# Mutating an antibody Fv against a winged helix-turn-helix regulator

The target is a winged helix-turn-helix transcriptional regulator from Chloroflexota, possibly one domain of the full protein.

Target sequence: MRVISTIQFGKALADETRQKIMALCCCQQLSVSAIAEALGVSQPTISHHLKILKSAGLVRAEREGREVFYTLNQELLAQACCNVAESFAPDHRVSLVE

Starting heavy and light chains, each numbered sequentially: VH: EVQLLESGGGLVQPGGSLRLSCAASGFTISNSFMNWVRQAPGKGLEWVSSILVSTGTTYYADSLKGRFTISRDNSKNTLYLQMNSLRAEDTAVYYCARKLNLAFHIWGQGTLVTVSS VL: QSVLTQPPSASGTPGQRVTISCTGTSSDDGDLGLMSWYQQLPGTAPKLLIYGSRLRPSGVPNRFSGSKSGTSASLAISGLRSEDFADYYCGTFELSKKREVFGGGTRLEIK

Co-folded model of the target and the binder:
Amino acid sequence: MRVISTIQFGKALADETRQKIMALCCCQQLSVSAIAEALGVSQPTISHHLKILKSAGLVRAEREGREVFYTLNQELLAQACCNVAESFAPDHRVSLVE
Amino acid sequence: EVQLLESGGGLVQPGGSLRLSCAASGFTISNSFMNWVRQAPGKGLEWVSSILVSTGTTYYADSLKGRFTISRDNSKNTLYLQMNSLRAEDTAVYYCARKLNLAFHIWGQGTLVTVSS
Amino acid sequence: QSVLTQPPSASGTPGQRVTISCTGTSSDDGDLGLMSWYQQLPGTAPKLLIYGSRLRPSGVPNRFSGSKSGTSASLAISGLRSEDFADYYCGTFELSKKREVFGGGTRLEIK
């Protein structure tokens, strides 16, 4: 599993639009046009943010026919959150099992 | 040509169990967001469960209260719904569907489950 | 468990335009509550007509259109034809609760 640095993770999160994109992509596969429609933002702007998220490994891109669909890389996201907690709050374990 | 084909429906007594299958062709479920949606006779559509197959993350309608389990077998390209402790109100046609772009783009034909004494 | 409300029926005559509404019971901010619309012909599985509130999948005629304003969405069908006799469902994904929700359905009758 690819490990993202705390700095890379912080830079990817430090934008309101990118956070909204990640929230949308957590539970569905979305094209640029669908994300743009959901957020009321131009397609070129969404493509720019998706490139940043993809470069950080936080989204996966899958081609199906003529379109590309994006999903959140939940595994990497969870690892990044754990790394943050380990660095700054090592006495507070994060558990995904309840 | 993309298809979903449900099977495993039938008549079952209250308290019984049944496993539904959904065979996918024309696409690979391993990277798909797969769903079960049901429709009681003469009633509307009701979402049952979803699985993001790549991670195994599952979601369930609150009304099911742990009685149903969604799963898959990637080697058979097949989605499953295990239904336990069945009740009369679970009588419905069960559809398998793929969610893509915020909507259910691909639907199977459905399989009927009847829960009756 | 639907929080989406549709009228139970609608009607029109061939060639007319009809609008089917879908109203949420909670105020989503609208930015994340995109709507989908499905047609279900008698005895068949549902078919997607509209996704992303306004977008049509390939193969759906442009006489079907969708719109959304606030907590309300609409499906418009222009140039009504006898084959449009069906049940129509709206649907949305509730992001905060991570669940899929459908409206109760609207039976469209063609006179």
């Amino acid at each position: 599993m690819r490990v993202i640095s705390t700095i890379q993770f912080g830079k990817a999160l430090a934008d309101e639009t990118r956070q909204k994109i990640m929230a949308l992509c957590c539970c569905q596969q979305l094209s640029v046009s669908a994300i743009a429609e959901a957020l009321g933002v131009s397609q070129p702007t969404i493509s720019h943010h998706l490139k940043i998220l993809k470069s950080a490994g936080l989204v996966r891109a899958e081609r199906e026919g003529r379109e590309v669909f994006y999903t959140l890389n939940q595994e990497l996201l969870a690892q990044a959150c754990c790394n943050v907690a380990e660095s700054f709050a090592p006495d507070h374990r994060v558990s995904l099992v309840e | 040509e993309v298809q979903l084909l449900e099977s495993g429906g039938g008549l079952v007594q209250p308290g019984g169990s049944l496993r539904l299958s959904c065979a996918a062709s024309g696409f690979t479920i391993s990277n798909s967001f797969m769903n079960w949606v049901r429709q009681a006779p003469g009633k509307g559509l009701e979402w049952v469960s979803s699985i993001l197959v790549s991670t195994g993350t599952t979601y369930y309608a609150d009304s099911l209260k742990g009685r149903f389990t969604i799963s898959r077998d990637n080697s058979k390209n097949t989605l499953y719904l295990q239904m336990n402790s069945l009740r009369a109100e679970d009588t419905a046609v069960y559809y398998c569907a793929r969610k893509l772009n915020l909507a259910f783009h691909i639907w199977g034909q459905g399989t009927l489950v009847t829960v009756s004494s | 468990q639907s929080v989406l409300t549709q009228p139970p029926s609608a009607s029109g005559t061939p060639g007319q335009r009809v609008t089917i509404s879908c109203t949420g019971t909670s105020s989503d901010d609208g930015d994340l509550g995109l709507m989908s619309w499905y047609q279900q012909l008698p005895g068949t599985a549902p078919k997607l007509l509209i996704y992303g509130s306004r977008l049509r999948p390939s193969g759906v005629p442009n006489r079907f259109s969708g719109s959304k304003s606030g907590t309300s969405a609409s499906l418009a069908i222009s140039g009504l034809r006898s084959e449009d006799f069906a049940d129509y469902y709206c649907g949305t994904f509730e992001l905060s609760k991570k669940r899929e929700v459908f409206g109760g359905g609207t039976r469209l009758e063609i006179k």

Every structure and every effect on binding described here is computed, with none measured in an experiment.

## Heavy Lys99 to Val

Heavy Lys99, in CDR-H3, hydrogen bonds to Gln28 in a target loop. With Val in its place, the mutant ranks better and becomes the working design.

Val only grazes target Gln28 and Gln29, but the surroundings shift. Heavy Leu52 takes over contact with target Cys27 from heavy Phe33 and light Lys98, while light Arg54 and Leu55 gain packing on target Glu37 and Ser33. A compact, branched side chain may help CDR-H3 settle, outweighing the lost bond.

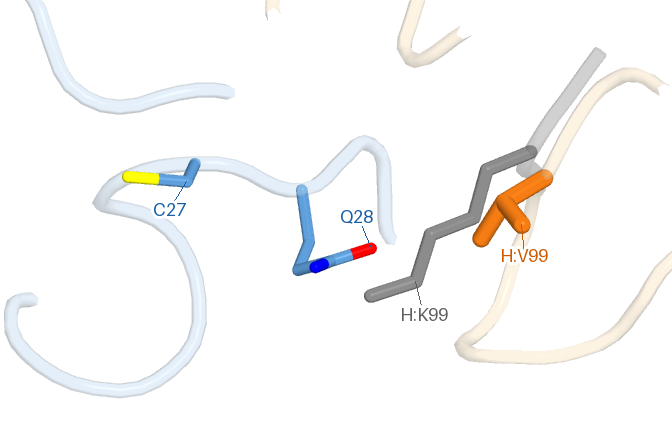
Heavy Lys99 to Val beside target Cys27 and Gln28, with the old side chain gray, the new one orange and target residues blue. These views use one predicted model apiece and draw its polar contacts as dashes; a bond that most other predictions lack is treated as absent in the text.

## Heavy Leu100 to His

Next along CDR-H3, heavy Leu100 rests on target Gln29 and Phe69. Changing it to His sends computed binding down, and the working design keeps Leu.

His touches the same two residues, although target Cys27 trades heavy Leu52 for light Lys98. These contacts explain little; perhaps a rigid ring fits less easily than a flexible chain.

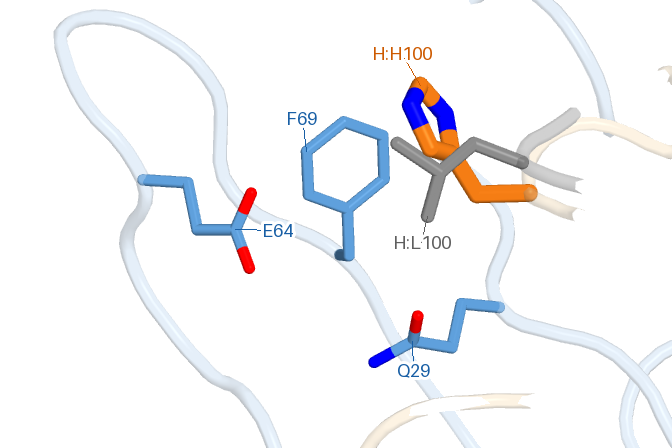
Heavy Leu100 to His near target Gln29, Glu64 and Phe69.

## Heavy Ser32 to Arg

Heavy Ser32 in CDR-H1 just brushes target Gln29. The predicted effect of Arg here is negative, so Ser stays.

Arg forms salt bridges with target Glu62 and Glu64, but heavy Arg98 loses its hydrogen bond to target Gln29, and heavy Asn101 leaves target Phe69. Exposed salt bridges compete with water, and these may not repay the disturbance to CDR-H3.

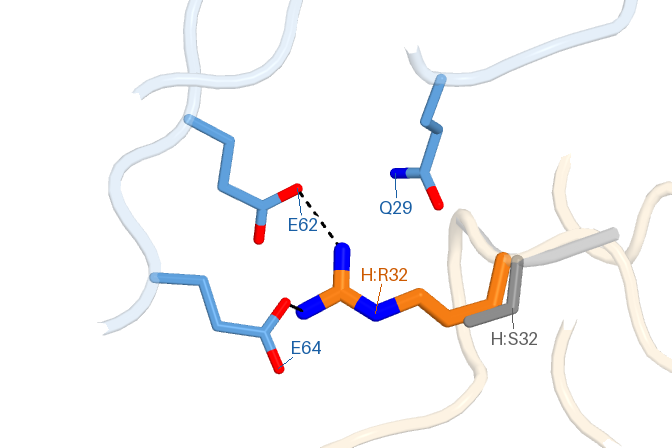
Heavy Ser32 to Arg with target Gln29, Glu62 and Glu64.

## Heavy Asn101 to Asp, light Arg54 to Leu, light Leu95 to Thr

Heavy Asn101 in CDR-H3 hydrogen bonds to target Gln29 and Ser31 and lies against Leu30, Ala34 and Phe69. Light Arg54 in CDR-L2 forms a salt bridge with target Glu37, and light Leu95 in CDR-L3 skims target Leu24. Changed to Asp, Leu and Thr respectively, they give a mutant that scores below the working design and is dropped.

No reliable binding pose emerges. Asp lacks the side-chain hydrogen bond donor of Asn, and Leu cannot pair with Glu37, so either could be responsible.

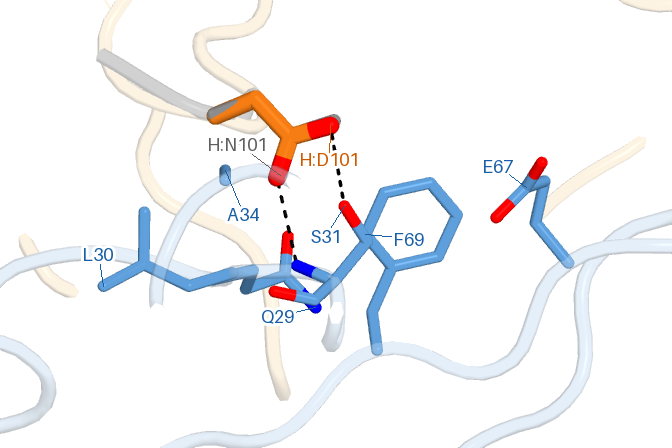
Heavy Asn101 to Asp among target Gln29, Leu30, Ser31, Ala34, Glu67 and Phe69.

## Light Leu34 to Asp, light Leu55 to Glu

Both leucines lie on a target helix: light Leu34 (CDR-L1) on Glu37 and Ala38, and light Leu55 (CDR-L2) on Ser33 and Glu37. Replacing them with Asp and Glu is computed to be unfavorable, and neither is kept.

The placement of the antibody becomes uncertain. Two new negative charges near target Glu37 plausibly repel it while also removing hydrophobic cover from the helix.

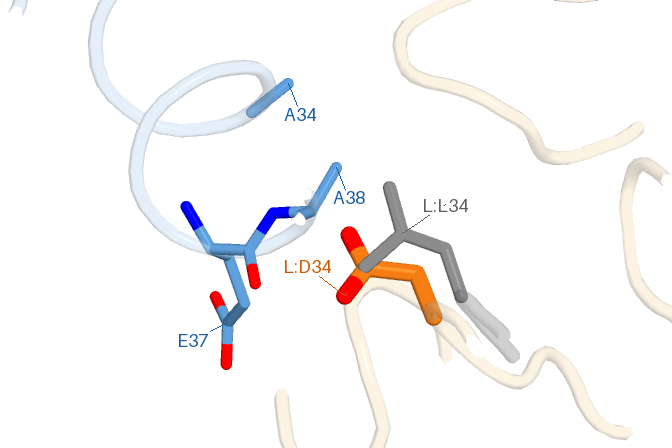
Light Leu34 to Asp by target Ala34, Glu37 and Ala38.

## Light Leu34 to Ile

This mutant changes only light Leu34, which touches target Glu37 and Ala38, to its isomer Ile. It ranks about level with the working design, which keeps Leu.

Ile holds Ala38 but lets go of Glu37, and heavy Leu52 slips off target Cys27. The exact shape of this hydrophobic side chain seems to matter little.

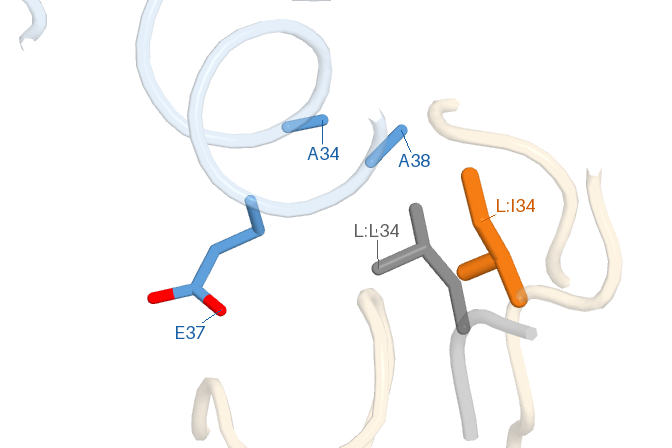
Light Leu34 to Ile by target Ala34, Glu37 and Ala38.

## Heavy Arg98 to Lys, light Arg54 to Lys, light Leu55 to Ile

Heavy Arg98 in CDR-H3 hydrogen bonds to target Gln29 and pairs with Glu64. Light Arg54 pairs with target Glu37, and light Leu55 covers Ser33 and Glu37. With both arginines turned to Lys and the leucine to Ile, the mutant ranks worse and is set aside.

It has no dependable pose, despite unchanged charge. Lys may fail to reproduce the reach and multiple hydrogen bonds of Arg, though the Ile could also be at fault.

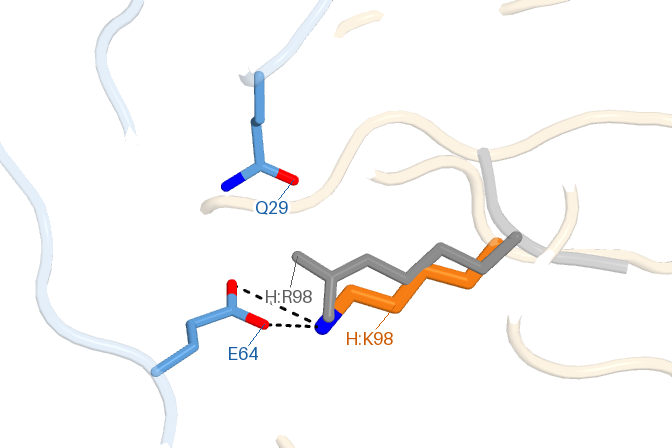
Heavy Arg98 to Lys with target Gln29 and Glu64.

## Heavy Leu52 to Thr, Leu100 to Arg, Leu102 to Phe

Heavy Leu52 in CDR-H2 touches target Cys27. In CDR-H3, heavy Leu100 sits on target Gln29 and Phe69, and heavy Leu102 on Gln28 and Leu30. They become Thr, Arg and Phe. Computed binding goes up, and all three enter the working design.

Arg100 preserves the old packing and adds a salt bridge to target Glu64. Phe102 extends its contacts to target Leu24 and makes a backbone hydrogen bond to Gln28, while Thr52 has no consistent partner. The larger ring may fill the hydrophobic patch better, but the credit cannot be divided.

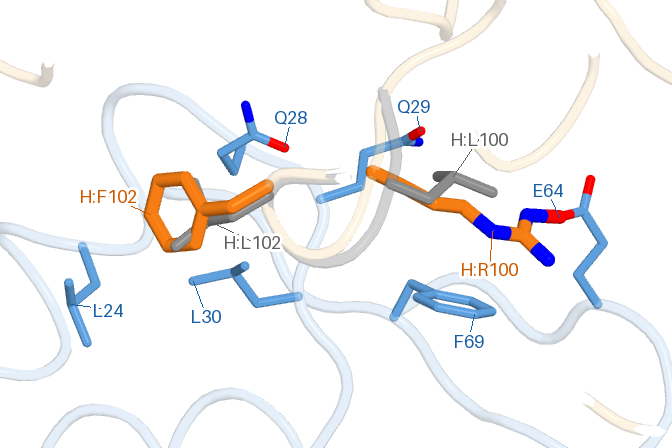
Heavy Leu100 to Arg and Leu102 to Phe with target Leu24, Gln28, Gln29, Leu30, Glu64 and Phe69.

## Light Gly52 to Tyr

Light Gly52 in CDR-L2 hardly reaches target Glu37. The Tyr mutant scores below the working design, so Gly remains.

Tyr lands on target Ala34 and Glu37, and heavy Thr52 and Val53 gain contact with target Cys27. However, heavy Phe102 loses target Leu24, heavy Phe33 loses Gln29, and light Leu34 loses Glu37. The added bulk may tilt the antibody away from established contacts.

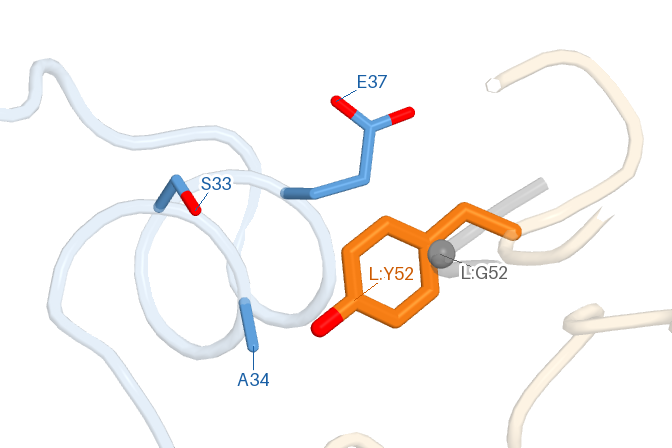
Light Gly52 to Tyr against target Ser33, Ala34 and Glu37.

## Heavy Asn31 to Val, light Leu34 to Phe, light Leu95 to Met

Heavy Asn31 in CDR-H1 bonds through its backbone to target Gln29. Light Leu34 touches target Glu37 and Ala38, and light Leu95 now touches Cys27. Substituting Val, Phe and Met leaves predicted binding essentially unchanged, and the mutations are not adopted.

Val retains the backbone bond, which needs no particular side chain. Phe contacts only Ala38, and Met just grazes target Ala23. These positions may be tolerant, or small effects may cancel.

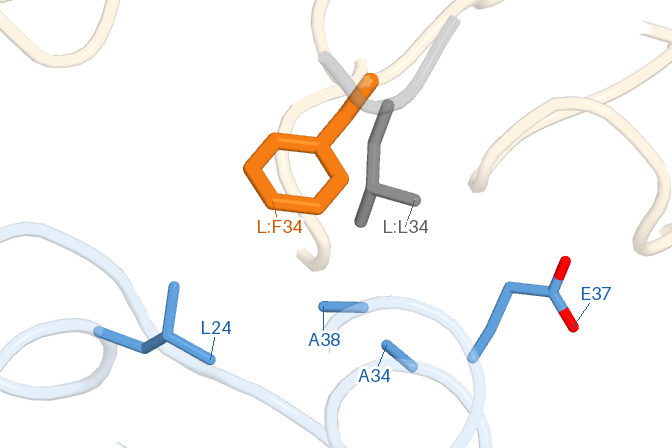
Light Leu34 to Phe near target Leu24, Ala34, Glu37 and Ala38.

## Heavy Phe33 to Arg, heavy Phe102 to Ile, light Leu55 to Arg

Heavy Phe33 in CDR-H1 spans target Cys27, Gln28 and Gln29. Heavy Phe102 covers target Leu24, Gln28 and Leu30, and light Leu55 covers Ser33 and Glu37. The predicted effect of changing them to Arg, Ile and Arg is negative, and the working design stands.

Arg33 keeps only Gln28, Ile102 falls short of Leu24, and Arg55 makes only glancing contacts. Thinner packing at all three sites probably outweighs a new hydrogen bond from heavy Asn31 to target Glu62.

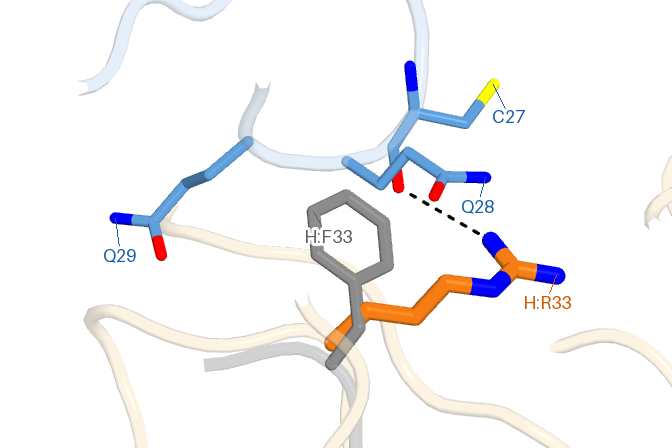
Heavy Phe33 to Arg beside target Cys27, Gln28 and Gln29.

## Heavy Arg100 to Glu

Heavy Arg100 lies on target Gln29 and Phe69 and pairs with Glu64. Reversing its charge with Glu gives about the same ranking, and Arg is retained.

The salt bridge disappears while the packing survives. Heavy Asn31 and Phe33 lose target Gln29, but heavy Val53 gains a backbone bond to Cys27. The bridge appears dispensable, or the rearrangement compensates for it.

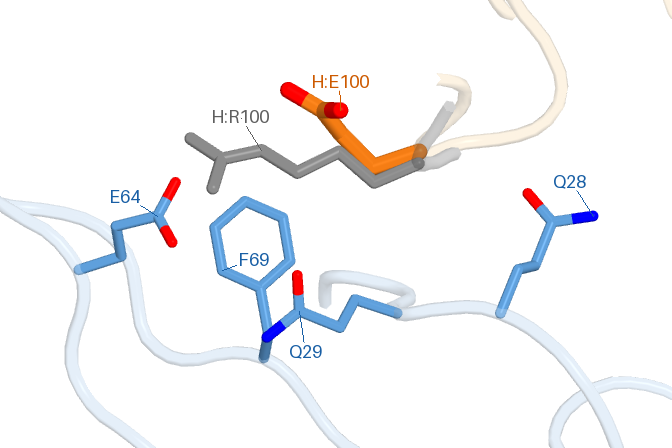
Heavy Arg100 to Glu with target Gln28, Gln29, Glu64 and Phe69.

## Heavy Val99 to Ile, light Leu34 to Met

Heavy Val99 skims target Gln28 and Gln29, while light Leu34 rests on Glu37 and Ala38. The mutant with Ile and Met scores above the working design and replaces it.

Ile barely reaches Gln28, and Met keeps both helix contacts. Heavy Thr52 and Val53 take over target Cys27 from heavy Phe33, and heavy Arg100 gains a hydrogen bond to Gln29. A subtle reseating may explain the gain, with neither mutation isolated.

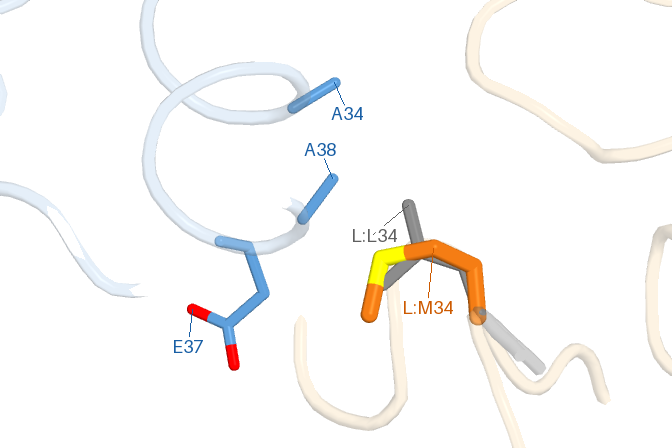
Light Leu34 to Met by target Ala34, Glu37 and Ala38.

## Heavy Ile99 to Val, light Phe93 to Pro

Heavy Ile99 and light Phe93, in CDR-L3, each make only marginal contact with target Gln28. Returning the first to Val and changing the second to Pro is computed to be favorable, and both carry forward.

Val still grazes Gln28, and Pro has no lasting target contact. Some packing is even lost, including light Met34 on target Glu37. The contacts do not explain the result, though Pro might stiffen CDR-L3 in a useful shape.

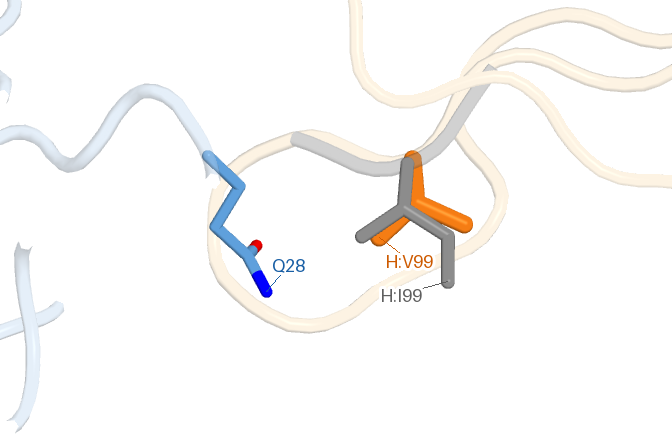
Heavy Ile99 to Val next to target Gln28.

## Heavy Thr52 to Met, light Leu55 to Val

Heavy Thr52 touches target Cys27, and light Leu55 lies on Ser33 and Glu37. With Met and Val there, computed binding drops sharply, and both mutations are discarded.

Met still touches Cys27, but neighboring heavy Val53 loses its backbone bond to that residue and its packing on Cys27 and Gln28. Light Val55 loses steady contact with the helix. One side chain may be too long and the other too short.

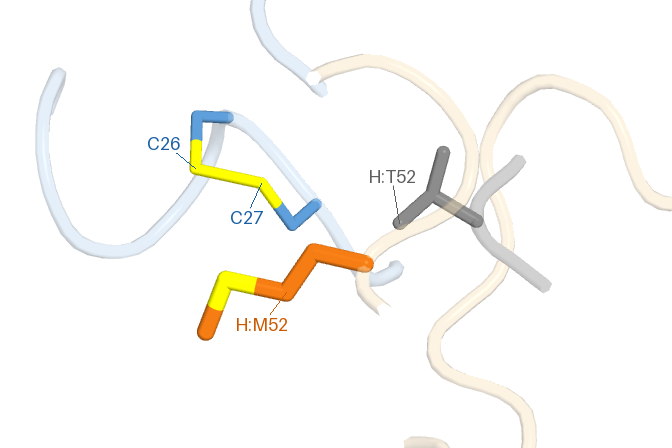
Heavy Thr52 to Met beside target Cys26 and Cys27.

## Heavy Phe33 to Trp, light Leu55 to Phe

Heavy Phe33 now contacts only target Gln28, while light Leu55 covers Ser33 and Glu37. Enlarged to Trp and Phe, they yield a mutant that ranks far worse and is not kept.

Trp adds target Cys27, and Phe keeps both helix contacts. Yet heavy Val53 again loses its backbone bond to Cys27, and heavy Asn31 loses its bond to target Glu62. The bigger rings may hold these partners apart.

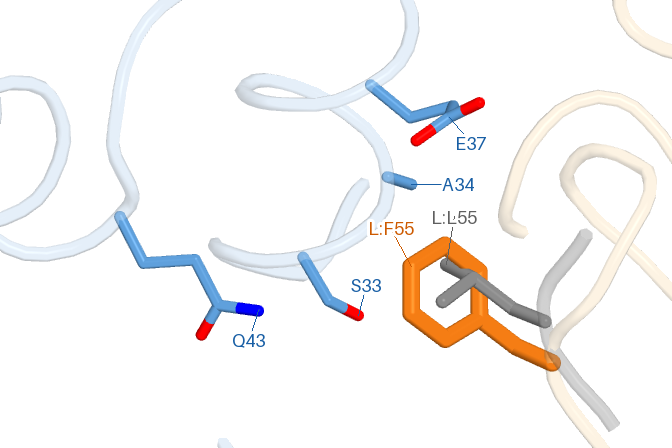
Light Leu55 to Phe with target Ser33, Ala34, Glu37 and Gln43.

## Heavy Val53 to Met, light Gly52 to Arg

Heavy Val53 in CDR-H2 bonds backbone to backbone with target Cys27 and nestles against Cys27 and Gln28. Light Gly52 scarcely touches target Glu37. Mutated to Met and Arg, they score far below the working design, which stays unchanged.

Met adds target Thr71, and Arg gains hydrogen bonds to target Ser33 and a salt bridge to Glu37. Meanwhile heavy Asn31 loses target Glu62, light Arg54 loses its packing on Glu37, and heavy Phe102 loses Leu24. That last loss also occurred with Tyr at light 52, suggesting crowding, although Met may contribute.

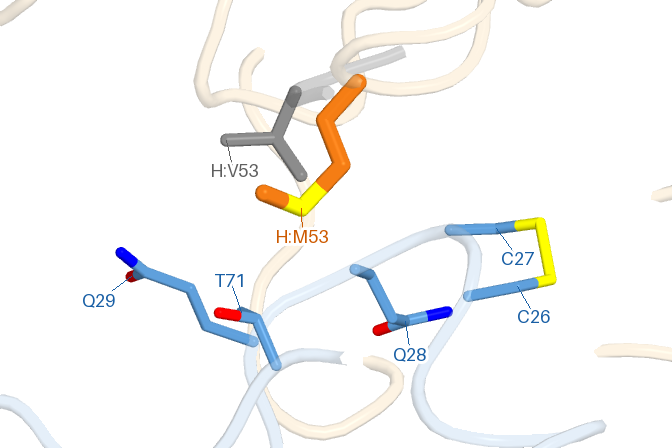
Heavy Val53 to Met among target Cys26, Cys27, Gln28, Gln29 and Thr71.

## The resulting design

The best design carries heavy Leu52 to Thr, Lys99 to Val, Leu100 to Arg and Leu102 to Phe, plus light Leu34 to Met and Phe93 to Pro. It ranks far better than the start, and its interface is predicted with confidence.

Final sequences: VH: EVQLLESGGGLVQPGGSLRLSCAASGFTISNSFMNWVRQAPGKGLEWVSSITVSTGTTYYADSLKGRFTISRDNSKNTLYLQMNSLRAEDTAVYYCARVRNFAFHIWGQGTLVTVSS VL: QSVLTQPPSASGTPGQRVTISCTGTSSDDGDLGMMSWYQQLPGTAPKLLIYGSRLRPSGVPNRFSGSKSGTSASLAISGLRSEDFADYYCGTPELSKKREVFGGGTRLEIK

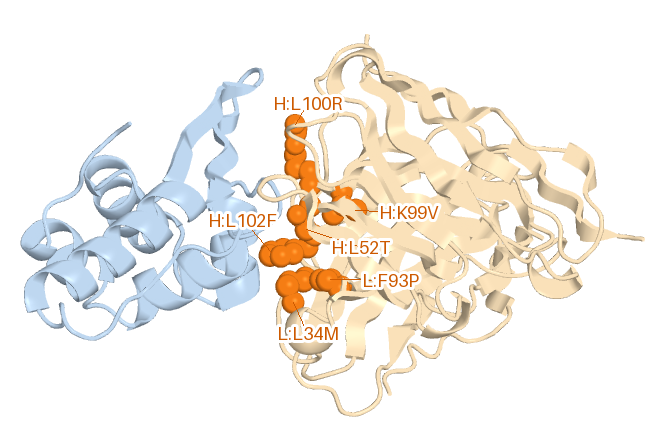
The whole final complex, with the target pale blue, the binder pale orange and side chains that differ from the start as orange spheres.

## What the predictions favor

The modelled interface centers on the target loop from Cys27 to Ser31. The predictions favor heavy Asn101 hydrogen bonding along it, heavy Val53 meeting the Cys27 backbone, heavy Phe33 on Gln28, and an aromatic heavy Phe102 reaching Leu24 and Leu30. Heavy Arg98 bonds to target Gln29, and heavy Asn31 to Glu62. Heavy 99 suits a compact, branched residue, while heavy 100 suits a flexible chain across target Gln29 and Phe69, with either charge tolerated.

On the target helix, they favor a hydrophobic light 34 over Ala38, light Arg54 paired with Glu37, and Leu at light 55. Every replacement of that Leu ranks worse, though always alongside other mutations.

The predictions disfavor acidic residues near target Glu37, His at heavy 100, and large side chains at heavy 32 or light 52. Added contacts, even salt bridges, repeatedly accompany lower computed binding when existing ones are displaced.